A binder for the DUF1735 domain-containing protein from Bacteroidota

The most distinctive residue of this site is a phenylalanine that stands in a loop of the target, within reach of both helices of the binder. Around it lie a tyrosine-bearing loop, a strand carrying arginines, and a stretch of strand and loop whose backbone is open to hydrogen bonds. No experiment stands behind these notes: the structures and the binding outcomes were all computed.

Target sequence: MKNIFLILSLCMAVAFTSCKSDYGTFYEDNRPEVPVTFPGTTTYGFNPYITKSIKDSTTALEFTLSIPESSGRTIKEITKVSAGSTSINAGGVATATYISAPIAATGTTAKFTTSLSQFKSKSAANRALVVAGGEIAFMFLVTLDNGATIIPVQVRVRITA
Starting binder, a minibinder of 81 residues: SWLRRQLRQQLQEAEQLHRLSLQNFQQQPDNDQEDIRRDPFPSQEHRQRRQKERREFQQNFRQVQREYRQERRRLLLLLHQ

Predicted starting complex, target first:
Amino acid sequence: MKNIFLILSLCMAVAFTSCKSDYGTFYEDNRPEVPVTFPGTTTYGFNPYITKSIKDSTTALEFTLSIPESSGRTIKEITKVSAGSTSINAGGVATATYISAPIAATGTTAKFTTSLSQFKSKSAANRALVVAGGEIAFMFLVTLDNGATIIPVQVRVRITA
Amino acid sequence: SWLRRQLRQQLQEAEQLHRLSLQNFQQQPDNDQEDIRRDPFPSQEHRQRRQKERREFQQNFRQVQREYRQERRRLLLLLHQ
Repeated sequence: MKNIFLILSLCMAVAFTSCKSDYGTFYEDNRPEVPVTFPGTTTYGFNPYITKSIKDSTTALEFTLSIPESSGRTIKEITKVSAGSTSINAGGVATATYISAPIAATGTTAKFTTSLSQFKSKSAANRALVVAGGEIAFMFLVTLDNGATIIPVQVRVRITA
Repeated sequence: SWLRRQLRQQLQEAEQLHRLSLQNFQQQPDNDQEDIRRDPFPSQEHRQRRQKERREFQQNFRQVQREYRQERRRLLLLLHQ
């Protein structure tokens, strides 16, 4: 049994190292020095999420973005928001148009507020995603006071009946 | 020429986008460890969802890689004309 577990772990590691060979720089540390987190979400980690009933389509969907006060940085703005299915990715964030202008922030937190109704209004594809049992996703381009940019992990809204 | 400058500019933009994508990708193992730390004995539903989200993340990253490789190759071919 231990050997089977180790074999499964090695398979996961090999998958990531295969990505390295395609890029030549995978083991370079590109992680941001100042991490962005999403306080108030459930399952803080892989894909942080909030829950919203499909019946509450006009009420607020809110994500708070936070950086550590110990960083010595502040958030200047949420520069771009990408929104769509769980298939959205970092490649589309810099050109995303879910918001028409950056959302200014001060201090170490920023708030993004929307609604299921607003999400649906953007496209027919977005309208089709808003079903009971479905998920929608958001990604952010965040700019700090020193001009550094960060794309945090994808966050999700789980839609319930 | 103006065309070559535009193509080099587009290549630089594609490389910047790729670096942001690597930045995003490399954050995910840290977040996965945080999720495990907060919920070390997850329900079956939570385990299955975590596995599903890992697969979706890997697929999304592979798509970014393919798009970057295709765009880079296209721009390099045009620059060599």

The phenylalanine is F46. In the starting design, Q28, N31 and D32 on the binder's helix 1 and E53, R54 and F57 on its helix 2 all touched it. Each design below was one edit, or several together, made to the working design of the moment.

1. The edit was R49→W. The binder's R49 formed a salt bridge with the target's E135 and lay against R158, a residue of like charge. Bottom line on R49→W: predicted binding unaffected, so the working design stayed as it was. W49 rested on the same two target residues, while the binder's Q23 lost a hydrogen bond to the backbone of I151. Tryptophan's broad surface probably made up for the missing charge pair.

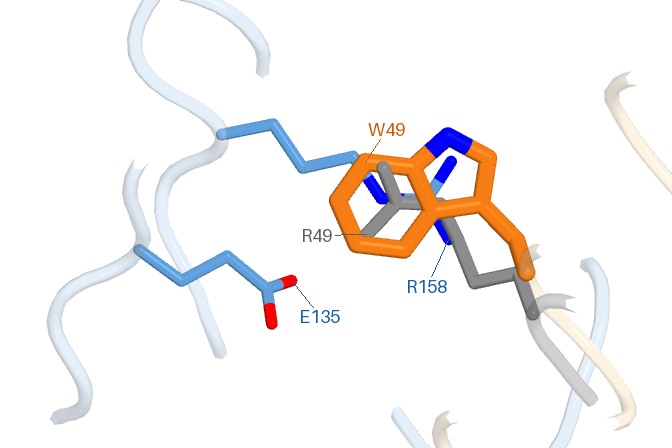
Close-up of R49→W with the target's E135 and R158; the old side chain is gray, the new one orange and the target's residues blue. Here and below, any dashes link polar atoms that lie close in one sampled model; the description keeps to bonds found in a majority of the models.

2. The edit was N60→F. The side chain of the binder's N60 hydrogen-bonded to the backbone of the target's T86. Against the running best, the N60→F variant lost heavily on predicted affinity and was dropped. The model gave no reliable placement, so F60 has no contacts to report. A likely factor is that phenylalanine's side chain cannot form the hydrogen bond that asparagine made.

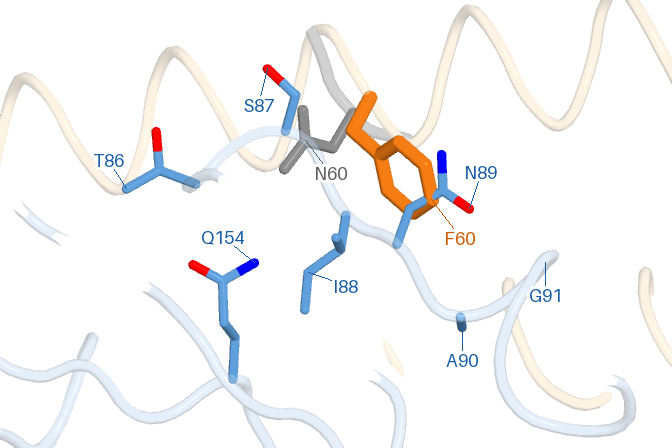
N60→F laid onto the earlier design's pose, near the target's T86, S87, I88, N89, A90, G91 and Q154.

3. The edit was E56→Y. The binder's E56 formed a salt bridge with the target's R156, though it also sat near the like-charged E135. Introduced into the binder, E56→Y gave a predicted affinity that was badly compromised, and it was not kept. Y56 found no lasting contact, and the binder's K52 lost its salt bridge with E135. New contacts with the target's D22 and Y23 appeared elsewhere. Tyrosine has no negative charge to offer R156, which probably contributed.

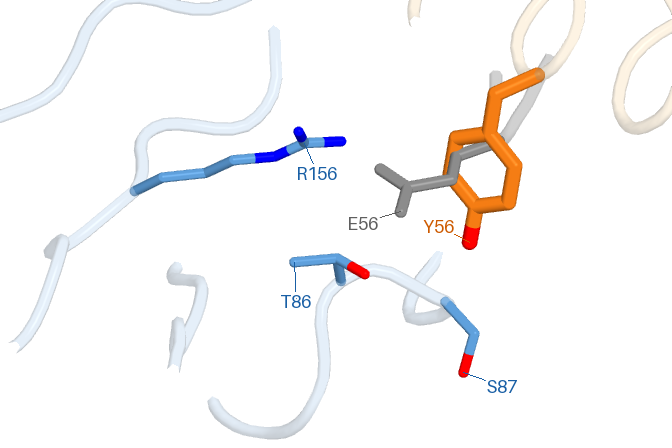
Close-up of E56→Y with the target's T86, S87 and R156.

4. The edit was N60→L, at the position that hydrogen-bonded to the backbone of the target's T86. The verdict on N60→L was much reduced binding, by prediction, and the working design was unchanged. Again the complex could not be placed with confidence. Leucine is smaller than phenylalanine but equally unable to hydrogen-bond through its side chain, so the lost bond remains the likelier explanation.

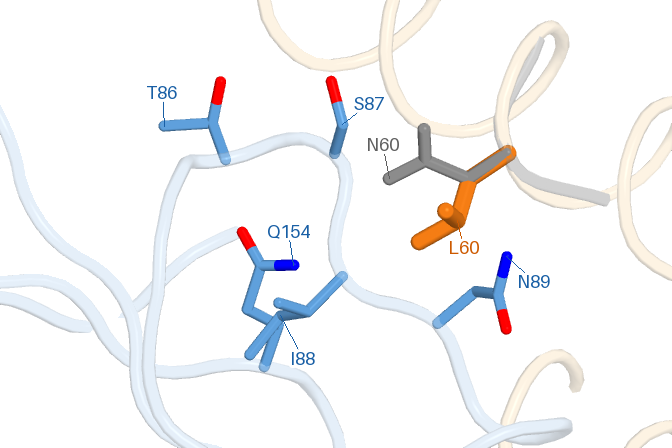
N60→L laid onto the earlier design's pose, near the target's T86, S87, I88, N89 and Q154.

5. The edits were L17→N/N24→D/E34→K/R38→Y. On the binder, L17 touched the target's G91, R38 lay on Y44, and E34 touched nothing steadily. N24 met A90 and I151, and its side chain hydrogen-bonded to the backbone of I151 and P152. Modeling suggested that, upon these four edits, the binder lost much of its affinity for the target; none was carried forward. With no dependable pose, the loss cannot be assigned to any one of them.

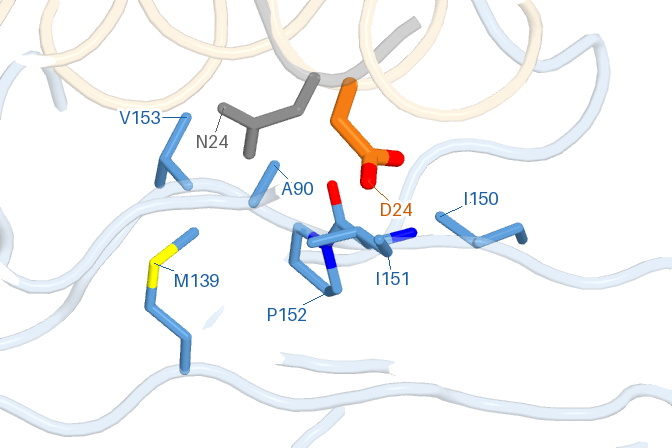
N24→D laid onto the earlier design's pose, near the target's A90, M139, I150, I151, P152 and V153.

6. The edits were L20→M/Q28→H. The binder's L20 rested on the target's I151, and its Q28 on F46 and V153. Bottom line on L20→M/Q28→H: far poorer predicted binding, and both were dropped. No trustworthy pose came out. Methionine is hydrophobic like leucine, and histidine is still polar, so the known contacts do not explain so large a loss.

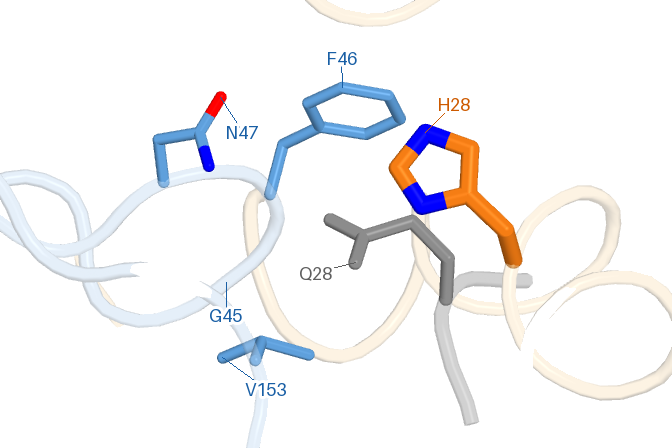
Q28→H laid onto the earlier design's pose, near the target's G45, F46, N47 and V153.

7. The edit was P29→Q. The binder's P29, in helix 1, had no steady contact with the target. Against the running best, the P29→Q variant won on predicted affinity and became the working design. Q29 touched the target's G24 and F26, and the binder's D30 now also lay against R31. Q23 lost its hydrogen bond to the backbone of I151, and N24 its contact with that residue. Glutamine suits a helix better than proline does, which may have helped.

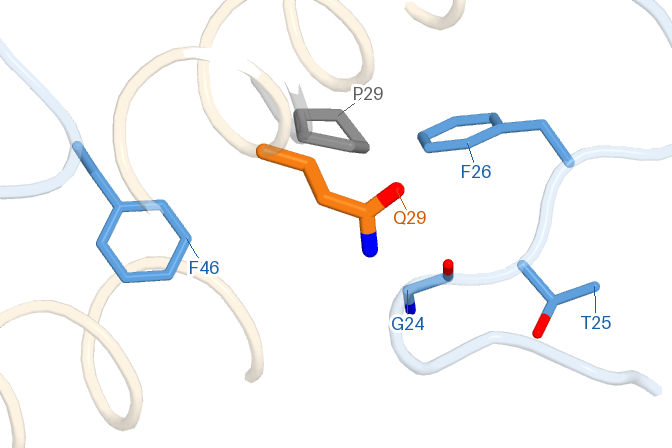
Close-up of P29→Q with the target's G24, T25, F26 and F46.

8. The edit was R66→H, at a binder position without steady target contact. Introduced into the binder, R66→H gave a predicted affinity that was conserved, and R66 stayed. H66 touched nothing either; the one gain was a hydrogen bond from the binder's Q23 to the backbone of the target's N30. A side chain facing no partner probably has little to change.

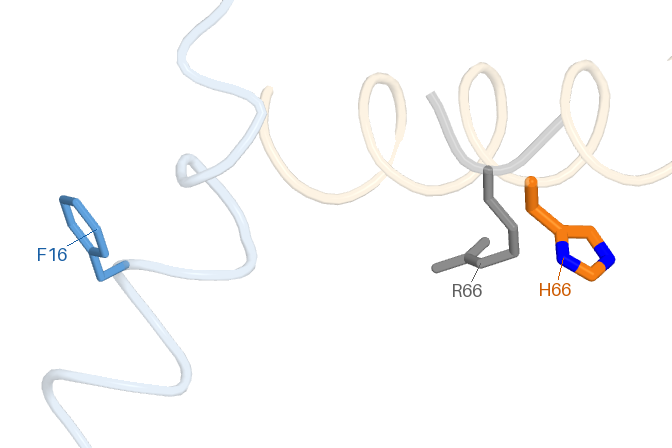
Close-up of R66→H with the target's F16.

9. The edits were D32→H/Q51→R. The binder's D32 touched the target's F46 and shared a backbone-to-backbone hydrogen bond with G45; Q51 had no steady contact. The verdict on D32→H/Q51→R was unchanged binding, by prediction, and neither was adopted. H32 kept F46 but not the G45 bond, R51 touched nothing, and the binder's Q26 lost its hydrogen bonds to N30. Histidine's aromatic ring against F46 may have offset these losses.

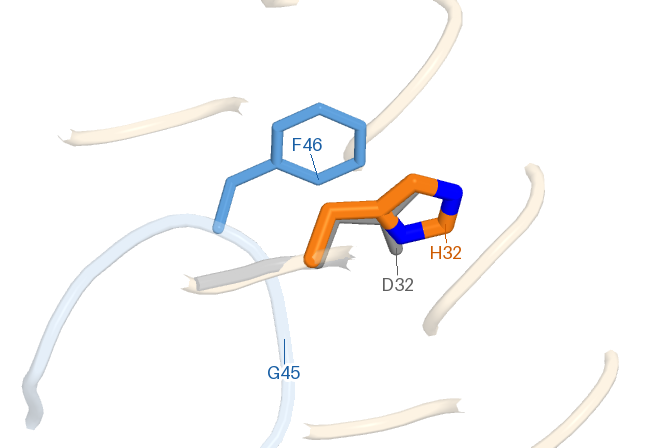
Close-up of D32→H, the old binder laid onto the new pose, with the target's G45 and F46.

10. The edits were D32→Q/E53→R/E56→Q/R62→Q. The binder's D32 held F46 and the G45 backbone. E53 touched F46, hydrogen-bonded to its backbone and formed salt bridges with R156 and R158; E56 paired with R156, and R62 was idle. Modeling suggested that, upon these edits, the binder lost much of its affinity for the target, and the working design stood. Q32 kept its contacts, R53 paired with E135, and Q56 only grazed R156. Reversing the charge at 53 set it against two arginines, a plausible part of the loss, though nothing isolates it.

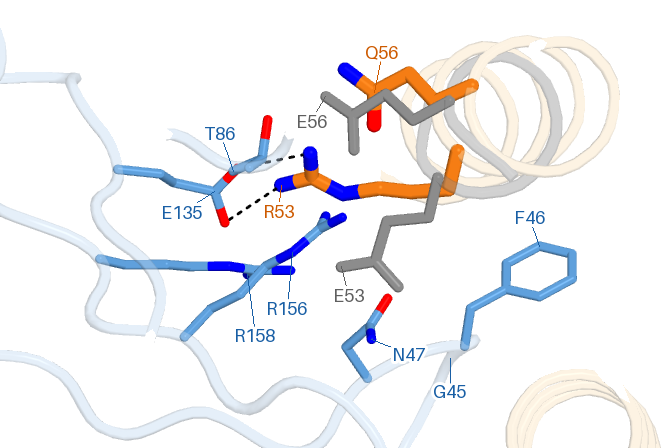
Close-up of E53→R and E56→Q with the target's G45, F46, N47, T86, E135, R156 and R158.

11. The edits were L20→Q/D32→N. The binder's L20 rested on the target's I151, while D32 touched F46 and bonded to the backbone of G45. Bottom line on L20→Q/D32→N: improved predicted binding, and both were carried forward. The pose shifted. Q20 met I150 and its side chain hydrogen-bonded to the backbone of I151; N32 kept both old contacts. The binder's N24 gained V153, while Q26 lost N30. The new bond from Q20, impossible for leucine's side chain, may have helped, but the two edits were not separated.

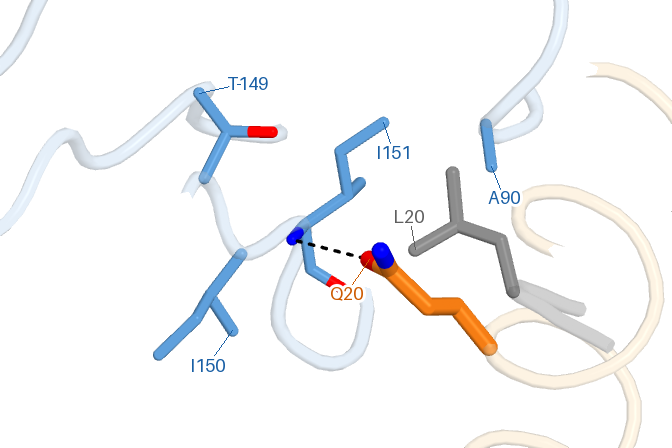
Close-up of L20→Q with the target's A90, T149, I150 and I151.

12. The edit was N24→Q. The side chain of the binder's N24 hydrogen-bonded to the backbone of the target's I151, P152 and V153. Against the running best, the N24→Q variant tied on predicted affinity, and N24 stayed. Q24 touched M139 instead, the binder's Q20 exchanged its bond to the I151 backbone for one to T149, and Q28 lost N47. The contacts alone would suggest a loss, so they do not explain the tie.

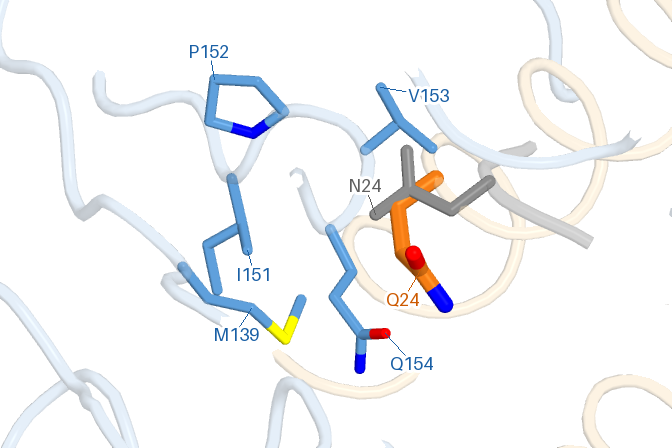
Close-up of N24→Q with the target's M139, I151, P152, V153 and Q154.

13. The edits were N31→T/F57→L. Both binder residues touched the target's F46, and the side chain of N31 also hydrogen-bonded to its backbone. Introduced into the binder, N31→T/F57→L gave a predicted affinity that was conserved; neither was adopted. T31 moved to P48 and L57 had no steady contact. As the pose shifted, the binder's Q20 reached T149, N24 reached A90 and D39 reached Y44. These gains may have balanced the lost grip on F46.

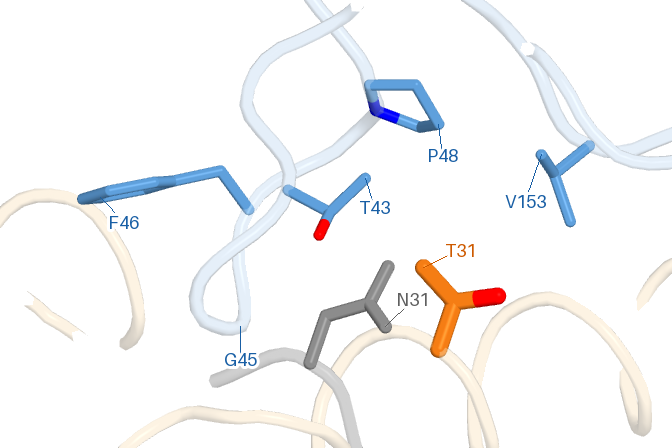
Close-up of N31→T with the target's T43, G45, F46, P48 and V153.

14. The edits were Q20→W/Q28→H/Q29→W/E56→W. On the binder, Q20 bonded to the backbone of I151, Q28 met F46, N47 and V153, Q29 only brushed F46, and E56 paired with R156. The verdict on these four edits was much reduced binding, by prediction, and all were dropped. W20 met L141 and I151, H28 kept its contacts, W29 reached Y23 and F26, and W56 made only marginal contact. The binder's K52 also lost E135. Tryptophan cannot replace the charge of E56, one possible cause among several.

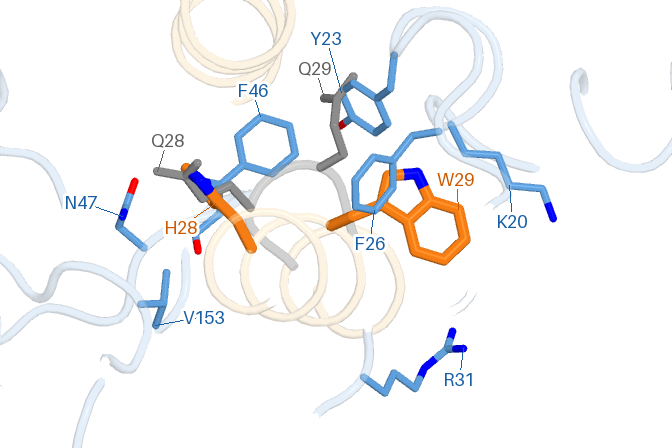
Close-up of Q28→H and Q29→W with the target's K20, Y23, F26, R31, F46, N47 and V153.

15. The edits were Q28→N/N32→H/Q58→R/R69→Q. The binder's Q28 met F46, N47 and V153, N32 held F46 and the G45 backbone, and Q58 and R69 had no steady contact. Modeling suggested that, upon these edits, the binder gained affinity for the target, and all four were adopted. The side chain of N28 hydrogen-bonded to the backbone of F46, H32 kept F46 but not G45, and Q69 stayed idle. R58 formed a salt bridge with D22 and touched Y23; that new charge pair is a plausible contributor, though untested alone. R49 lost its salt bridge with E135.

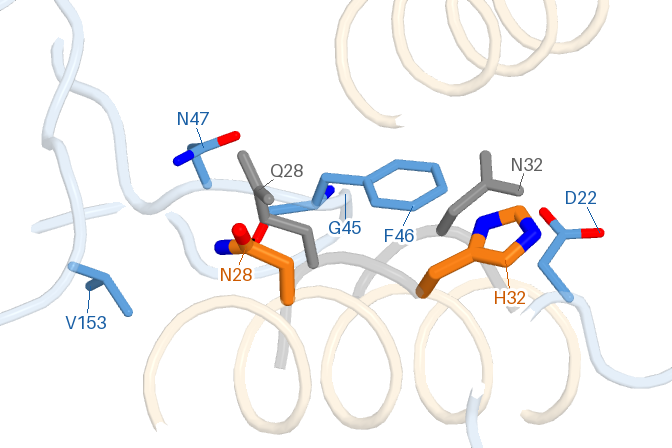
Close-up of Q28→N and N32→H with the target's D22, G45, F46, N47 and V153.

This last design was the best overall, with predicted binding far better than the start. It carries L20→Q, Q28→N, P29→Q, D32→H, Q58→R and R69→Q.

Final binder: SWLRRQLRQQLQEAEQLHRQSLQNFQQNQDNHQEDIRRDPFPSQEHRQRRQKERREFRQNFRQVQREYQQERRRLLLLLHQ

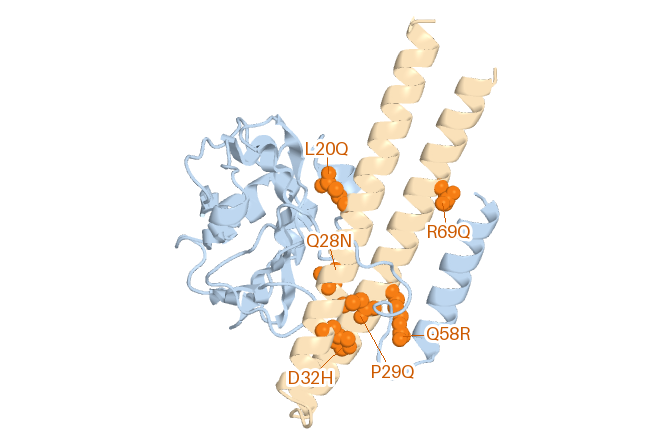
The whole final complex, target pale blue and binder pale orange, with the side chains that differ from the start as orange spheres.

What this target wants from a binder

The predictions favor surrounding the target's F46 from both helices. Position 28 did well with asparagine, while histidine there appeared only in losing combinations. Position 32 accepted aspartate, asparagine or histidine. Threonine at 31 and leucine at 57 were tolerated together.

At 60, keep asparagine for the backbone of T86: phenylalanine and leucine each failed alone. At 56, keep glutamate for R156: tyrosine failed alone, and glutamine and tryptophan failed in company. A negative charge at 53 also suits R156 and R158, though its reversal was never tested singly.

Along I151 to V153, polar side chains at 20 and 24 can bond to the backbone, but glutamine at 24 tied without doing so. Glutamine at 29 beat proline. Arginine at 58 suits D22, with its share of the gain unproven. Position 49 tolerated tryptophan, and 66 seems free. Above all, avoid giving up polar or charged partners for bulk alone.